# Design review: an antibody Fv against a cytochrome b5 heme-binding domain

The target is a cytochrome b5 heme-binding domain-containing protein from an unclassified member of the Klosneuvirinae. The binder is an antibody Fv, with its heavy chain variable domain called HC and its light chain variable domain LC.

Target sequence: MKMRSFTLDEVKVHNGEKDCWIVIRDFVYDVTEFLELHPGGKEVLLKCGGTDCTGEFEEIMHSDAAEKLMEKYLVGRYSRLVVKEVEED

Starting binder, HC then LC: VH: QVQLVQSGAELKKPGASVKLSCKASGYTFTFNSISWVKQATGQGLEWIGEIITIVGLTYYNEKFKGRATLTADKSTSTAYMELRSLRSEDSAVYFCARFSFNIGLDIWGTGTTVTVSS VL: DIQMTQSPSSLSASVGDRVTITCKASDHIDLFLAWYQQKPGQAPRLLISGASELQTGVPSRFSGSGTGKDYTLTISSLQPEDFATYYCQQTDDDVHTFGGGTKVEIK

This is the structural model for those sequences.
């Protein structure tokens, strides 16, 4: 079964307390249900909502508990490839 | 420097199993996946499967499904491939490679030779 | 699974020649195509990502193009160090299929 991929435009609209997605490297996570459980407070994750926060997330990814929770929230891959329309010369 | 260090050559009898290792260094292991690729002598590249190291999710080539098992140990940044019920056609070089979804297989190990003979 | 038909399987060419290698996918792969170079006794080397994006350190004589199902690797002026086997790989679905390879030999 094919894992879904999401573009920046699809991810960036998920940026609120009721619908929050983050990108870490090549993967997209729906962390909406994790916001209230996040050890550093929900505001930290909300700042990442709808964005690529690979660098900011490194401390969280060192925890075994955080990695196991992120397994639950994986929704797909993040596509940076943009199909270029052929333009006339 | 980013590298993948693979375990040494293996000599096995038909029906045995082999477990190959692939240790990553120089990058955050959980930020990418690892793919495994077979190349028999004089043959092309054959994709075996992928493990998404952060979550342990795996995808397999149908030809290897049921015989190949991909695992990862995040604490040692090491990916593994176990191949069961070995036969002579499993004799090959087995590569591991880092997969980046938007790029491809950008870092390769040097390969592990597996020889299956009676 | 998406099958990749790569052609030709082998070719002989002279230094300076333009070389074209093609890969045809059995289904649309939306630019998720990579090209690799492999020399005997070595691991493959990634040349091109996303059908057309040259990797760092890859000479500009290499180029990739294509959309949908049809993709091409071109070497504009073949050099002695380009003797190798070339592979395409699609990564659009969950099974990342390689083409059969093209062995490039110098005449």
């Amino acid at each position: 079964m094919k894992m879904r991929s999401f573009t920046l435009d699809e991810v960036k609209v998920h940026n609120g307390e009721k619908d929050c997605w983050i990108v870490i490297r090549d993967f997209v996570y729906d962390v909406t249900e994790f916001l209230e459980l996040h050890p550093g407070g929900k505001e930290v994750l909300l700042k990442c909502g709808g964005t690529d926060c690979t660098g900011e997330f490194e401390e969280i990814m060192h925890s075994d508990a955080a990695e196991k929770l992120m397994e639950k929230y994986l929704v797909g891959r993040y596509s940076r490839l943009v199909v270029k329309e052929v333009e006339e010369d | 420097q980013v590298q993948l260090v693979q375990s040494g050559a293996e000599l096995k009898k038909p029906g045995a199993s082999v477990k190959l290792s692939c240790k990553a260094s120089g990058y955050t292991f959980t930020f990418n996946s690892i793919s495994w690729v077979k190349q028999a002598t004089g043959q092309g590249l054959e994709w075996i499967g992928e493990i998404i190291t952060i979550v342990g999710l795996t995808y397999y080539n149908e030809k290897f499904k049921g015989r190949a098992t991909l695992t990862a140990d995040k604490s040692t940044s090491t990916a593994y491939m176990e191949l069961r019920s070995l036969r002579s056609e499993d004799s090959a070089v087995y590569f591991c490679a880092r997969f980046s979804f938007n790029i491809g297989l950008d870092i390769w190990g040097t390969g592990t030779t597996v020889t299956v003979s009676s | 699974d998406i099958q990749m038909t790569q052609s030709p399987s082998s070719l002989s060419a002279s230094v300076g020649d333009r070389v074209t290698i093609t890969c045809k996918a059995s289904d649309h792969i939306d630019l998720f195509l990579a090209w690799y170079q492999q020399k005997p006794g070595q691991a493959p080397r990634l040349l091109i990502s996303g059908a057309s994006e040259l990797q760092t350190g890859v000479p500009s004589r290499f180029s990739g193009s294509g959309t949908g199902k049809d993709y091409t690797l071109t070497i504009s002026s073949l050099q002695p160090e380009d003797f190798a086997t070339y592979y395409c790989q699609q990564t659009d679905d969950d099974v990342h299929t390689f083409g059969g390879g093209t062995k490039v030999e110098i005449k």

Numbering runs sequentially along each chain as shown. All structures here were modelled, and every change in binding is a prediction, not a measurement.

The starting antibody sat across three kinds of surface. HC CDR1 and CDR2 faced target helices bearing Glu67, Met70 and Glu71, and a nonpolar patch that included Met3, Phe27 and Leu74. HC CDR3 lay along Asp26 and the stretch from Arg77 to Arg80. LC reached target Lys2 and Leu81. Each design below was compared with the baseline, the best design up to that point.

## 1. HC positions 59 and 101

With HC tyrosine 59 to leucine and HC phenylalanine 101 to tryptophan, the binder was expected to bind less tightly. In the baseline, Tyr59 packed against target Met3, while Phe101 packed against Ser5, Asp26, Arg77, Tyr78 and Ser79 and made a backbone hydrogen bond to Asp26. Neither new side chain could be placed reliably. The larger tryptophan may have crowded this site, but the pair was not separated. The baseline stayed.

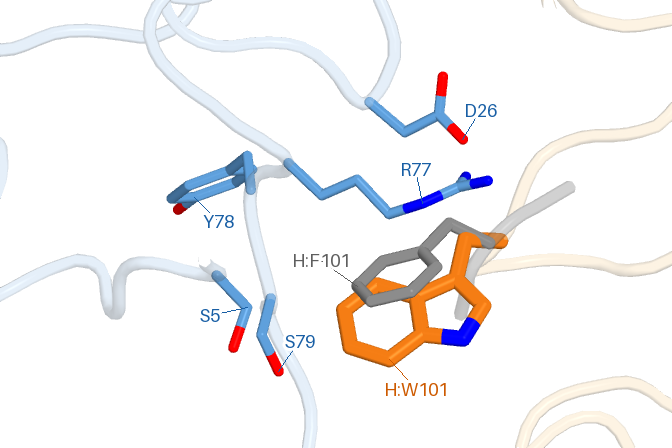
HC phenylalanine 101 to tryptophan, with the old side chain in gray, the new one in orange and target residues Ser5, Asp26, Arg77, Tyr78 and Ser79 in blue. Dashes in these pictures mark polar contacts in a single prediction; the text follows the consensus of the predictions, so the two can differ.

## 2. HC position 54 and LC position 94

HC isoleucine 54 to arginine with LC aspartate 94 to tyrosine, against the target: strongly unfavorable, by prediction. Ile54 had made only light contact with target Tyr29 and Glu67. LC Asp94 had packed on Lys2, and its side chain had hydrogen-bonded to the backbone of Lys2 and Met3. The model gave no dependable position for either replacement. Loss of the acid beside Lys2 probably hurt, though the arginine's share is unknown. The baseline stayed.

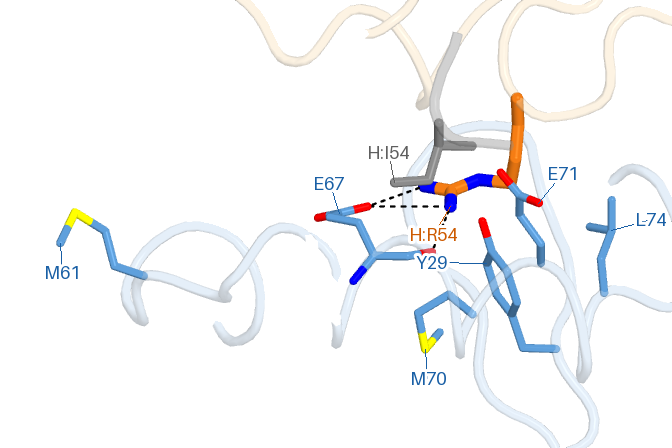
HC isoleucine 54 to arginine, near target residues Tyr29, Glu67, Met70 and Leu74.

## 3. HC position 30

Under HC threonine 30 to phenylalanine, the predicted affinity of this binder moved upward. Thr30 had only grazed target Glu67. Phe30 packed against both Glu67 and Met70, and neighboring HC Ile54 also gained packing on Met70. The likely reason is that a large aromatic side chain covered more of the helix surface than the small threonine. This single substitution became the new baseline.

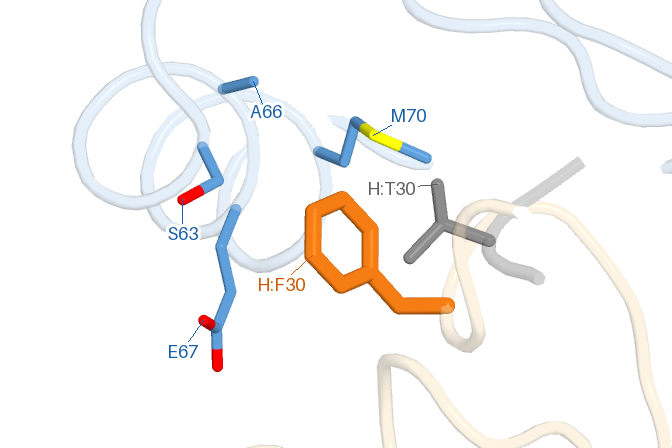
HC threonine 30 to phenylalanine, beside target residues Ser63, Ala66, Glu67 and Met70.

## 4. HC positions 30 and 52

Engineered into the baseline, HC phenylalanine 30 to leucine and HC isoleucine 52 to aspartate were predicted to loosen binding by a wide margin. Phe30 had packed on target Glu67 and Met70, and Ile52 on Met3 and Phe27. Neither new side chain had a trustworthy modelled position. Placing a charged aspartate against nonpolar Met3 and Phe27 was a plausible cause, but the leucine could have contributed. The baseline stayed.

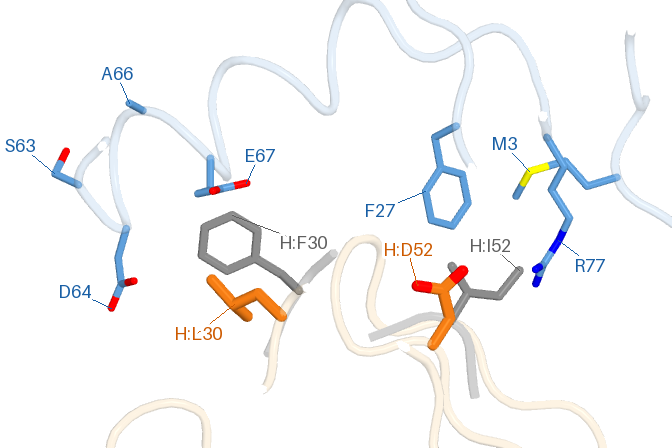
HC phenylalanine 30 to leucine and HC isoleucine 52 to aspartate, near target residues Met3, Phe27, Ala66 and Glu67.

## 5. HC positions 100 and 101

Consequence of HC serine 100 to aspartate and HC phenylalanine 101 to histidine: strengthened binding, as predicted. Ser100 had lightly touched target Asp26; Asp100 packed on it despite the two like charges. His101 kept the backbone hydrogen bond to Asp26 and packing on Asp26, Arg77 and Ser79. It lost contact with Ser5 and Tyr78 but gained a hydrogen bond to Ser79.

Elsewhere, the HC Tyr59 side chain gained a hydrogen bond to the Met3 backbone, while LC Asp92 and Asp94 lost hydrogen bonds to Lys2. Histidine's polarity may have suited Ser79, but the pair shares the credit. It became the new baseline.

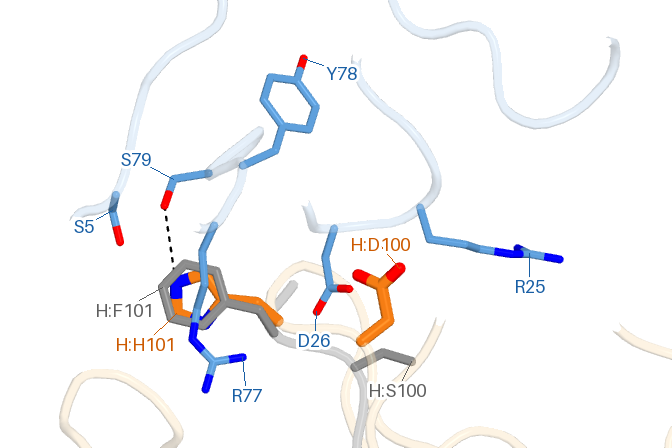
HC serine 100 to aspartate and HC phenylalanine 101 to histidine, around target residues Asp26, Arg77, Tyr78 and Ser79.

## 6. HC positions 30 and 100

Owing to HC phenylalanine 30 to tyrosine and HC aspartate 100 to serine, the complex was predicted to weaken greatly. Phe30 had packed on target Glu67; Tyr30 packed on Glu67 and Met70. Ser100 replaced the like-charged approach to Asp26 with a hydrogen bond. HC His101, however, lost its hydrogen bond to Ser79, and HC Ile54 lost packing on Tyr29. These mixed contacts do not explain so large a drop, nor which substitution caused it. The baseline stayed.

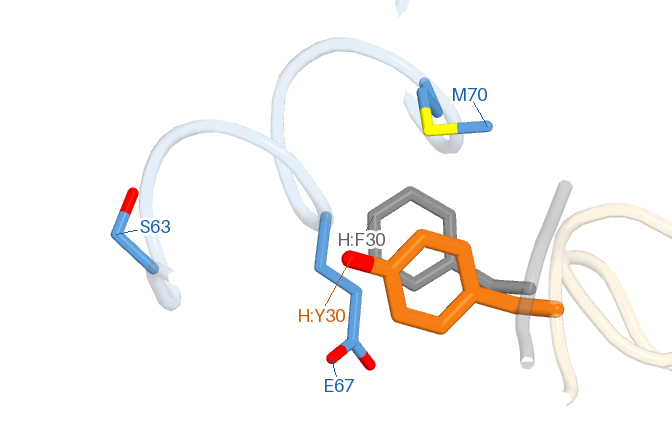
HC phenylalanine 30 to tyrosine, beside target residues Ser63, Glu67 and Met70.

## 7. HC position 102 and LC position 31

With HC asparagine 102 to aspartate and LC leucine 31 to methionine, the binder was expected to bind far less tightly. The Asn102 side chain had hydrogen-bonded to the backbone of target Tyr78 and Arg80. Asp102 lost the Tyr78 bond, though it gained a salt bridge with Arg80 and a hydrogen bond to Ser79. HC His101 lost its packing on Asp26 and Ser79. LC position 31 made only slight contact either way. Asparagine's neutral amide may have suited this strand better than a charge, but the substitutions were paired. The baseline stayed.

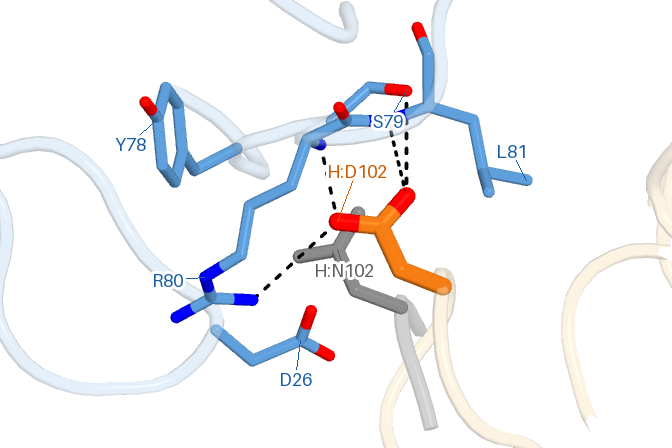
HC asparagine 102 to aspartate, near target residues Asp26, Tyr78, Ser79, Arg80 and Leu81.

## 8. HC positions 52 and 102

HC isoleucine 52 to arginine with HC asparagine 102 to tryptophan, against the target: strongly unfavorable, by prediction. Ile52 had packed on target Met3 and Phe27, and Asn102 had bonded to the backbone of Tyr78 and Arg80. Neither replacement settled into a reliable modelled position. Tryptophan lacks the amide that asparagine used here, and this may be part of the loss; the arginine's share is unresolved. The baseline stayed.

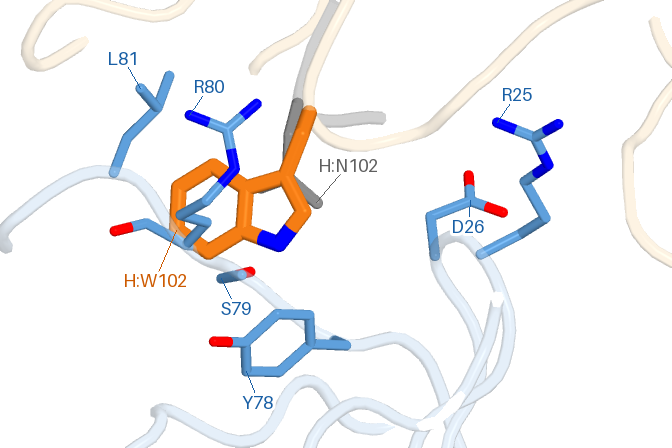
HC asparagine 102 to tryptophan, laid onto the earlier design's pose near target residues Asp26, Tyr78, Ser79 and Arg80.

## 9. HC position 100 and LC position 53

Under HC aspartate 100 to proline and LC glutamate 53 to leucine, the predicted affinity of this binder moved sharply downward. Asp100 had packed on target Asp26, which Pro100 only skimmed. LC Glu53 had formed a salt bridge with Arg80; Leu53 made slight contact with Leu81 instead. New hydrogen bonds from HC Phe31 and Asn32 to Asp26, and from HC Ser33 to Arg77, did not offset the predicted loss. Losing the charge pair with Arg80 probably mattered, though proline was changed in alongside it. The baseline stayed.

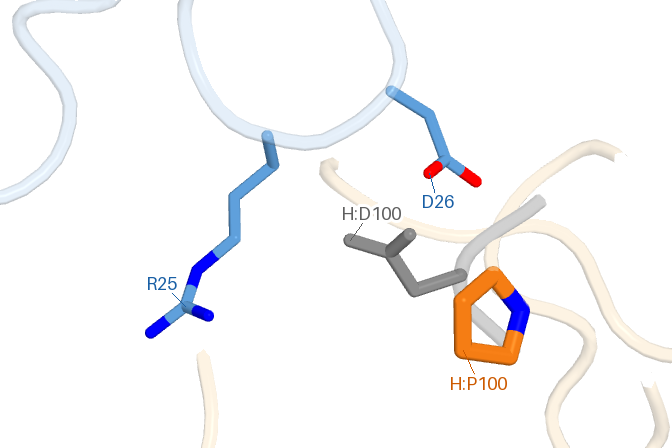
HC aspartate 100 to proline, beside target residues Arg25 and Asp26.

## 10. LC position 50

Engineered into the baseline, LC glycine 50 to asparagine was predicted to preserve binding to the target. Gly50 had scarcely met target Leu81, whereas Asn50 packed on it. HC Phe31 also gained packing on Glu58, while HC Ile54 lost Tyr29 and HC His101 lost its hydrogen bond to Ser79. A polar amide against nonpolar leucine may simply have added little. The baseline stayed.

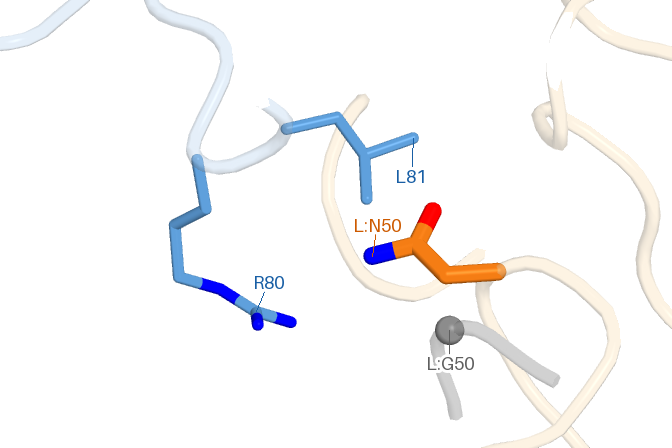
LC glycine 50 to asparagine, near target residues Arg80 and Leu81.

## 11. HC positions 54 and 99

Consequence of HC isoleucine 54 to proline and HC phenylalanine 99 to arginine: greatly weakened binding, as predicted. Ile54 had packed on target Tyr29, Met70 and Glu71; Pro54 packed on Phe27 instead. Phe99 had made little contact, but Arg99 packed against like-charged Arg77. HC Asp100 gained a salt bridge with Arg25, yet HC His101 lost packing on Asp26 and Arg77. Charge repulsion at Arg77 may have contributed, along with the lost helix contacts. The baseline stayed.

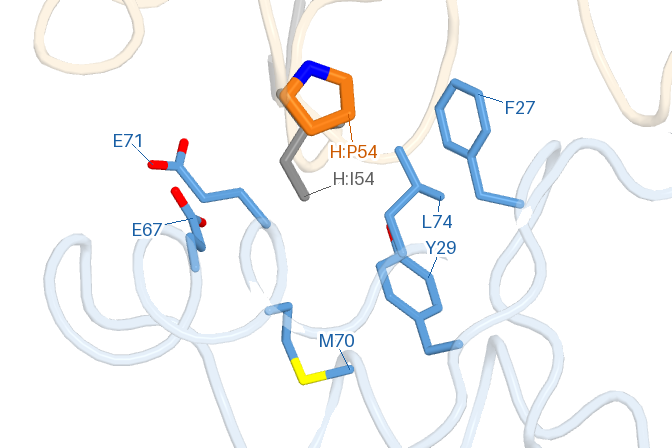
HC isoleucine 54 to proline, around target residues Phe27, Tyr29, Met70 and Glu71.

## 12. HC positions 100 and 102

Owing to HC aspartate 100 to leucine and HC asparagine 102 to aspartate, the complex was predicted to weaken greatly. Leu100 still packed on target Asp26. Asp102 made a salt bridge with Arg80 but lost the hydrogen bond to the Tyr78 backbone and came near like-charged Asp26. HC His101 also lost packing on Asp26. Repulsion between Asp102 and Asp26 is a possible reason, although leucine 100 was not tested apart from it. The baseline stayed.

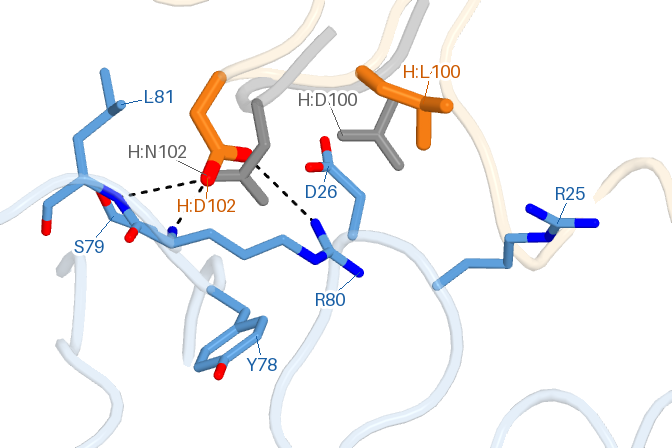
HC aspartate 100 to leucine and HC asparagine 102 to aspartate, near target residues Asp26, Tyr78, Ser79 and Arg80.

## 13. HC position 59

With HC tyrosine 59 to glutamate, the binder was expected to bind just as tightly. The Tyr59 side chain had hydrogen-bonded to the backbone of target Met1 and Met3; Glu59 held no steady contact. HC Phe31 gained packing on Glu58. Those tyrosine contacts were therefore probably worth little to the predicted binding. The baseline stayed.

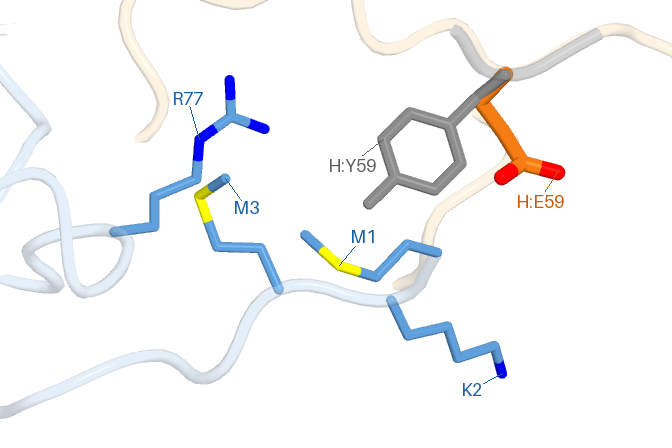
HC tyrosine 59 to glutamate, near target residues Met1, Lys2, Met3 and Arg77.

## 14. HC position 55 and LC position 32

HC valine 55 to isoleucine with LC phenylalanine 32 to tyrosine, against the target: favorable, by prediction. HC position 55 packed on target Leu74 before and after. LC Phe32 had packed on Leu81; Tyr32 packed on Ser79 and Leu81, and its side chain hydrogen-bonded to the backbone of Arg80 and Leu81. Tyrosine probably helped by keeping the aromatic ring while adding a polar hydroxyl, but isoleucine's share was not isolated. The pair became the new baseline.

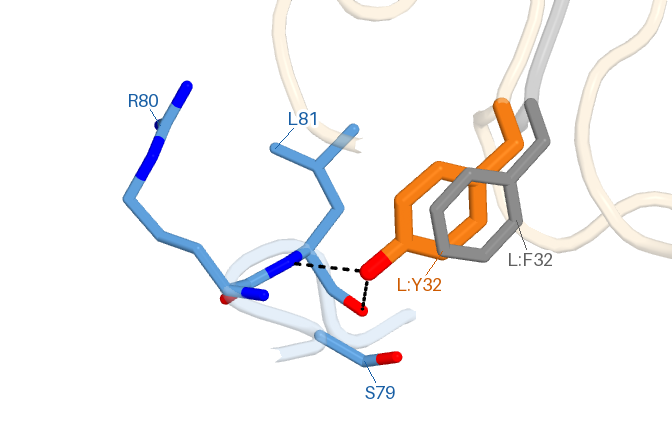
LC phenylalanine 32 to tyrosine, beside target residues Ser79, Arg80 and Leu81.

## 15. HC position 32

Under HC asparagine 32 to serine, the predicted affinity of this binder did not move. Asn32 had packed on target Arg25, and Ser32 hydrogen-bonded to it instead. One modest polar contact seems to have replaced another. The baseline stayed.

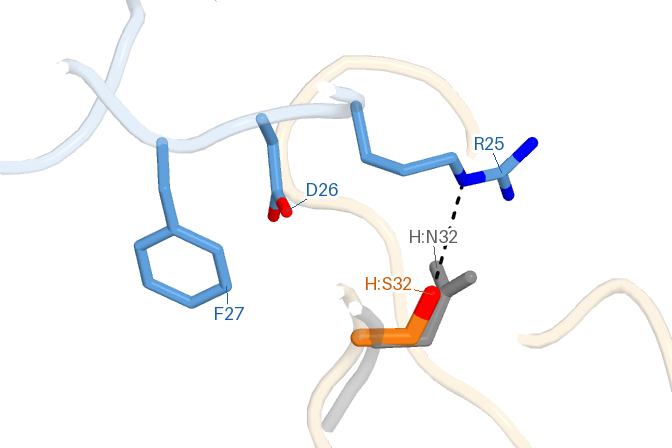
HC asparagine 32 to serine, near target residues Arg25, Asp26 and Phe27.

## 16. HC positions 30 and 55

Engineered into the baseline, HC phenylalanine 30 to leucine and HC isoleucine 55 to phenylalanine were predicted to loosen binding to the target. Phe30 had packed on target Ala66 and Glu67; Leu30 kept only Glu67. Phe55 kept Leu74 and added Glu71, but HC Lys74 lost its packing and salt bridge with Glu67. That lost charge pair may explain part of the decline, with neither substitution singled out. The baseline stayed.

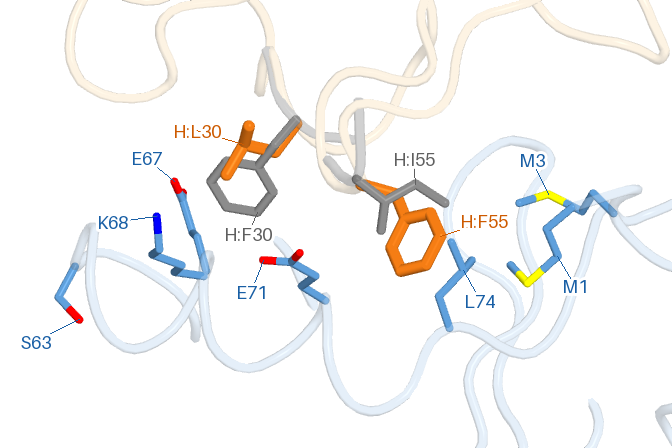
HC phenylalanine 30 to leucine and HC isoleucine 55 to phenylalanine, near target residues Glu67, Glu71 and Leu74.

## The final design

The best design was the one reached in design 14. It carried HC Phe30, Ile55, Asp100 and His101 and LC Tyr32, and its predicted binding was far stronger than that of the starting antibody.

Final binder, HC then LC: VH: QVQLVQSGAELKKPGASVKLSCKASGYTFFFNSISWVKQATGQGLEWIGEIITIIGLTYYNEKFKGRATLTADKSTSTAYMELRSLRSEDSAVYFCARFDHNIGLDIWGTGTTVTVSS VL: DIQMTQSPSSLSASVGDRVTITCKASDHIDLYLAWYQQKPGQAPRLLISGASELQTGVPSRFSGSGTGKDYTLTISSLQPEDFATYYCQQTDDDVHTFGGGTKVEIK

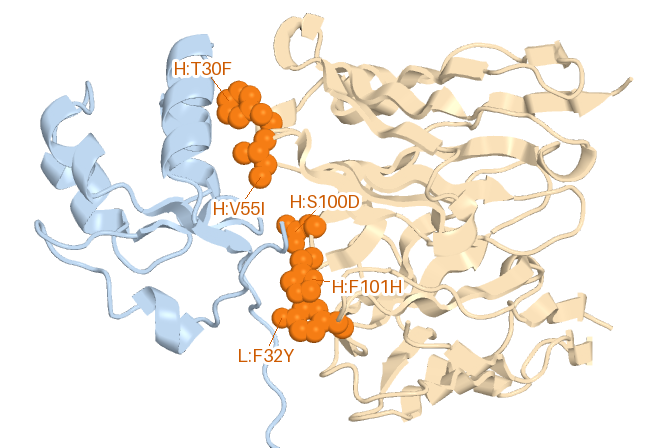
The whole final complex, with the target in pale blue, the binder in pale orange and the side chains that differ from the start as orange spheres.

## What this target wants from a binder

Against the target helices, the predictions favored phenylalanine at HC 30. Its gain over threonine was isolated; leucine and tyrosine fell only in pairs. Nonpolar side chains suited HC 52, facing Met3 and Phe27, and HC 54, facing Met70 and Glu71. Charged replacements at 52, and arginine or proline at 54, all came in losing pairs. Isoleucine at HC 55 was compatible with Leu74, while HC Lys74 was worth keeping for its salt bridges with Glu67 and Glu71.

Along Asp26 and the stretch from Arg77 to Leu81, the predictions favored polar side chains: histidine at HC 101, asparagine at HC 102 and tyrosine at LC 32. Aspartate at HC 102 fell in two different pairs despite its salt bridge with Arg80, so an added charge pair was no guarantee of a gain. Aspartate at HC 100 also fared best, although its closeness to Asp26 leaves the reason open.

Acids at LC 53, near Arg80, and LC 94, near Lys2, appeared worth keeping, with the same caution about paired substitutions. HC 32 and LC 50 tolerated the single changes tried, as did HC 59 with glutamate, so they offer room for other needs. The predictions advise against charges facing the Met3 and Phe27 patch, and against arginine beside Arg77.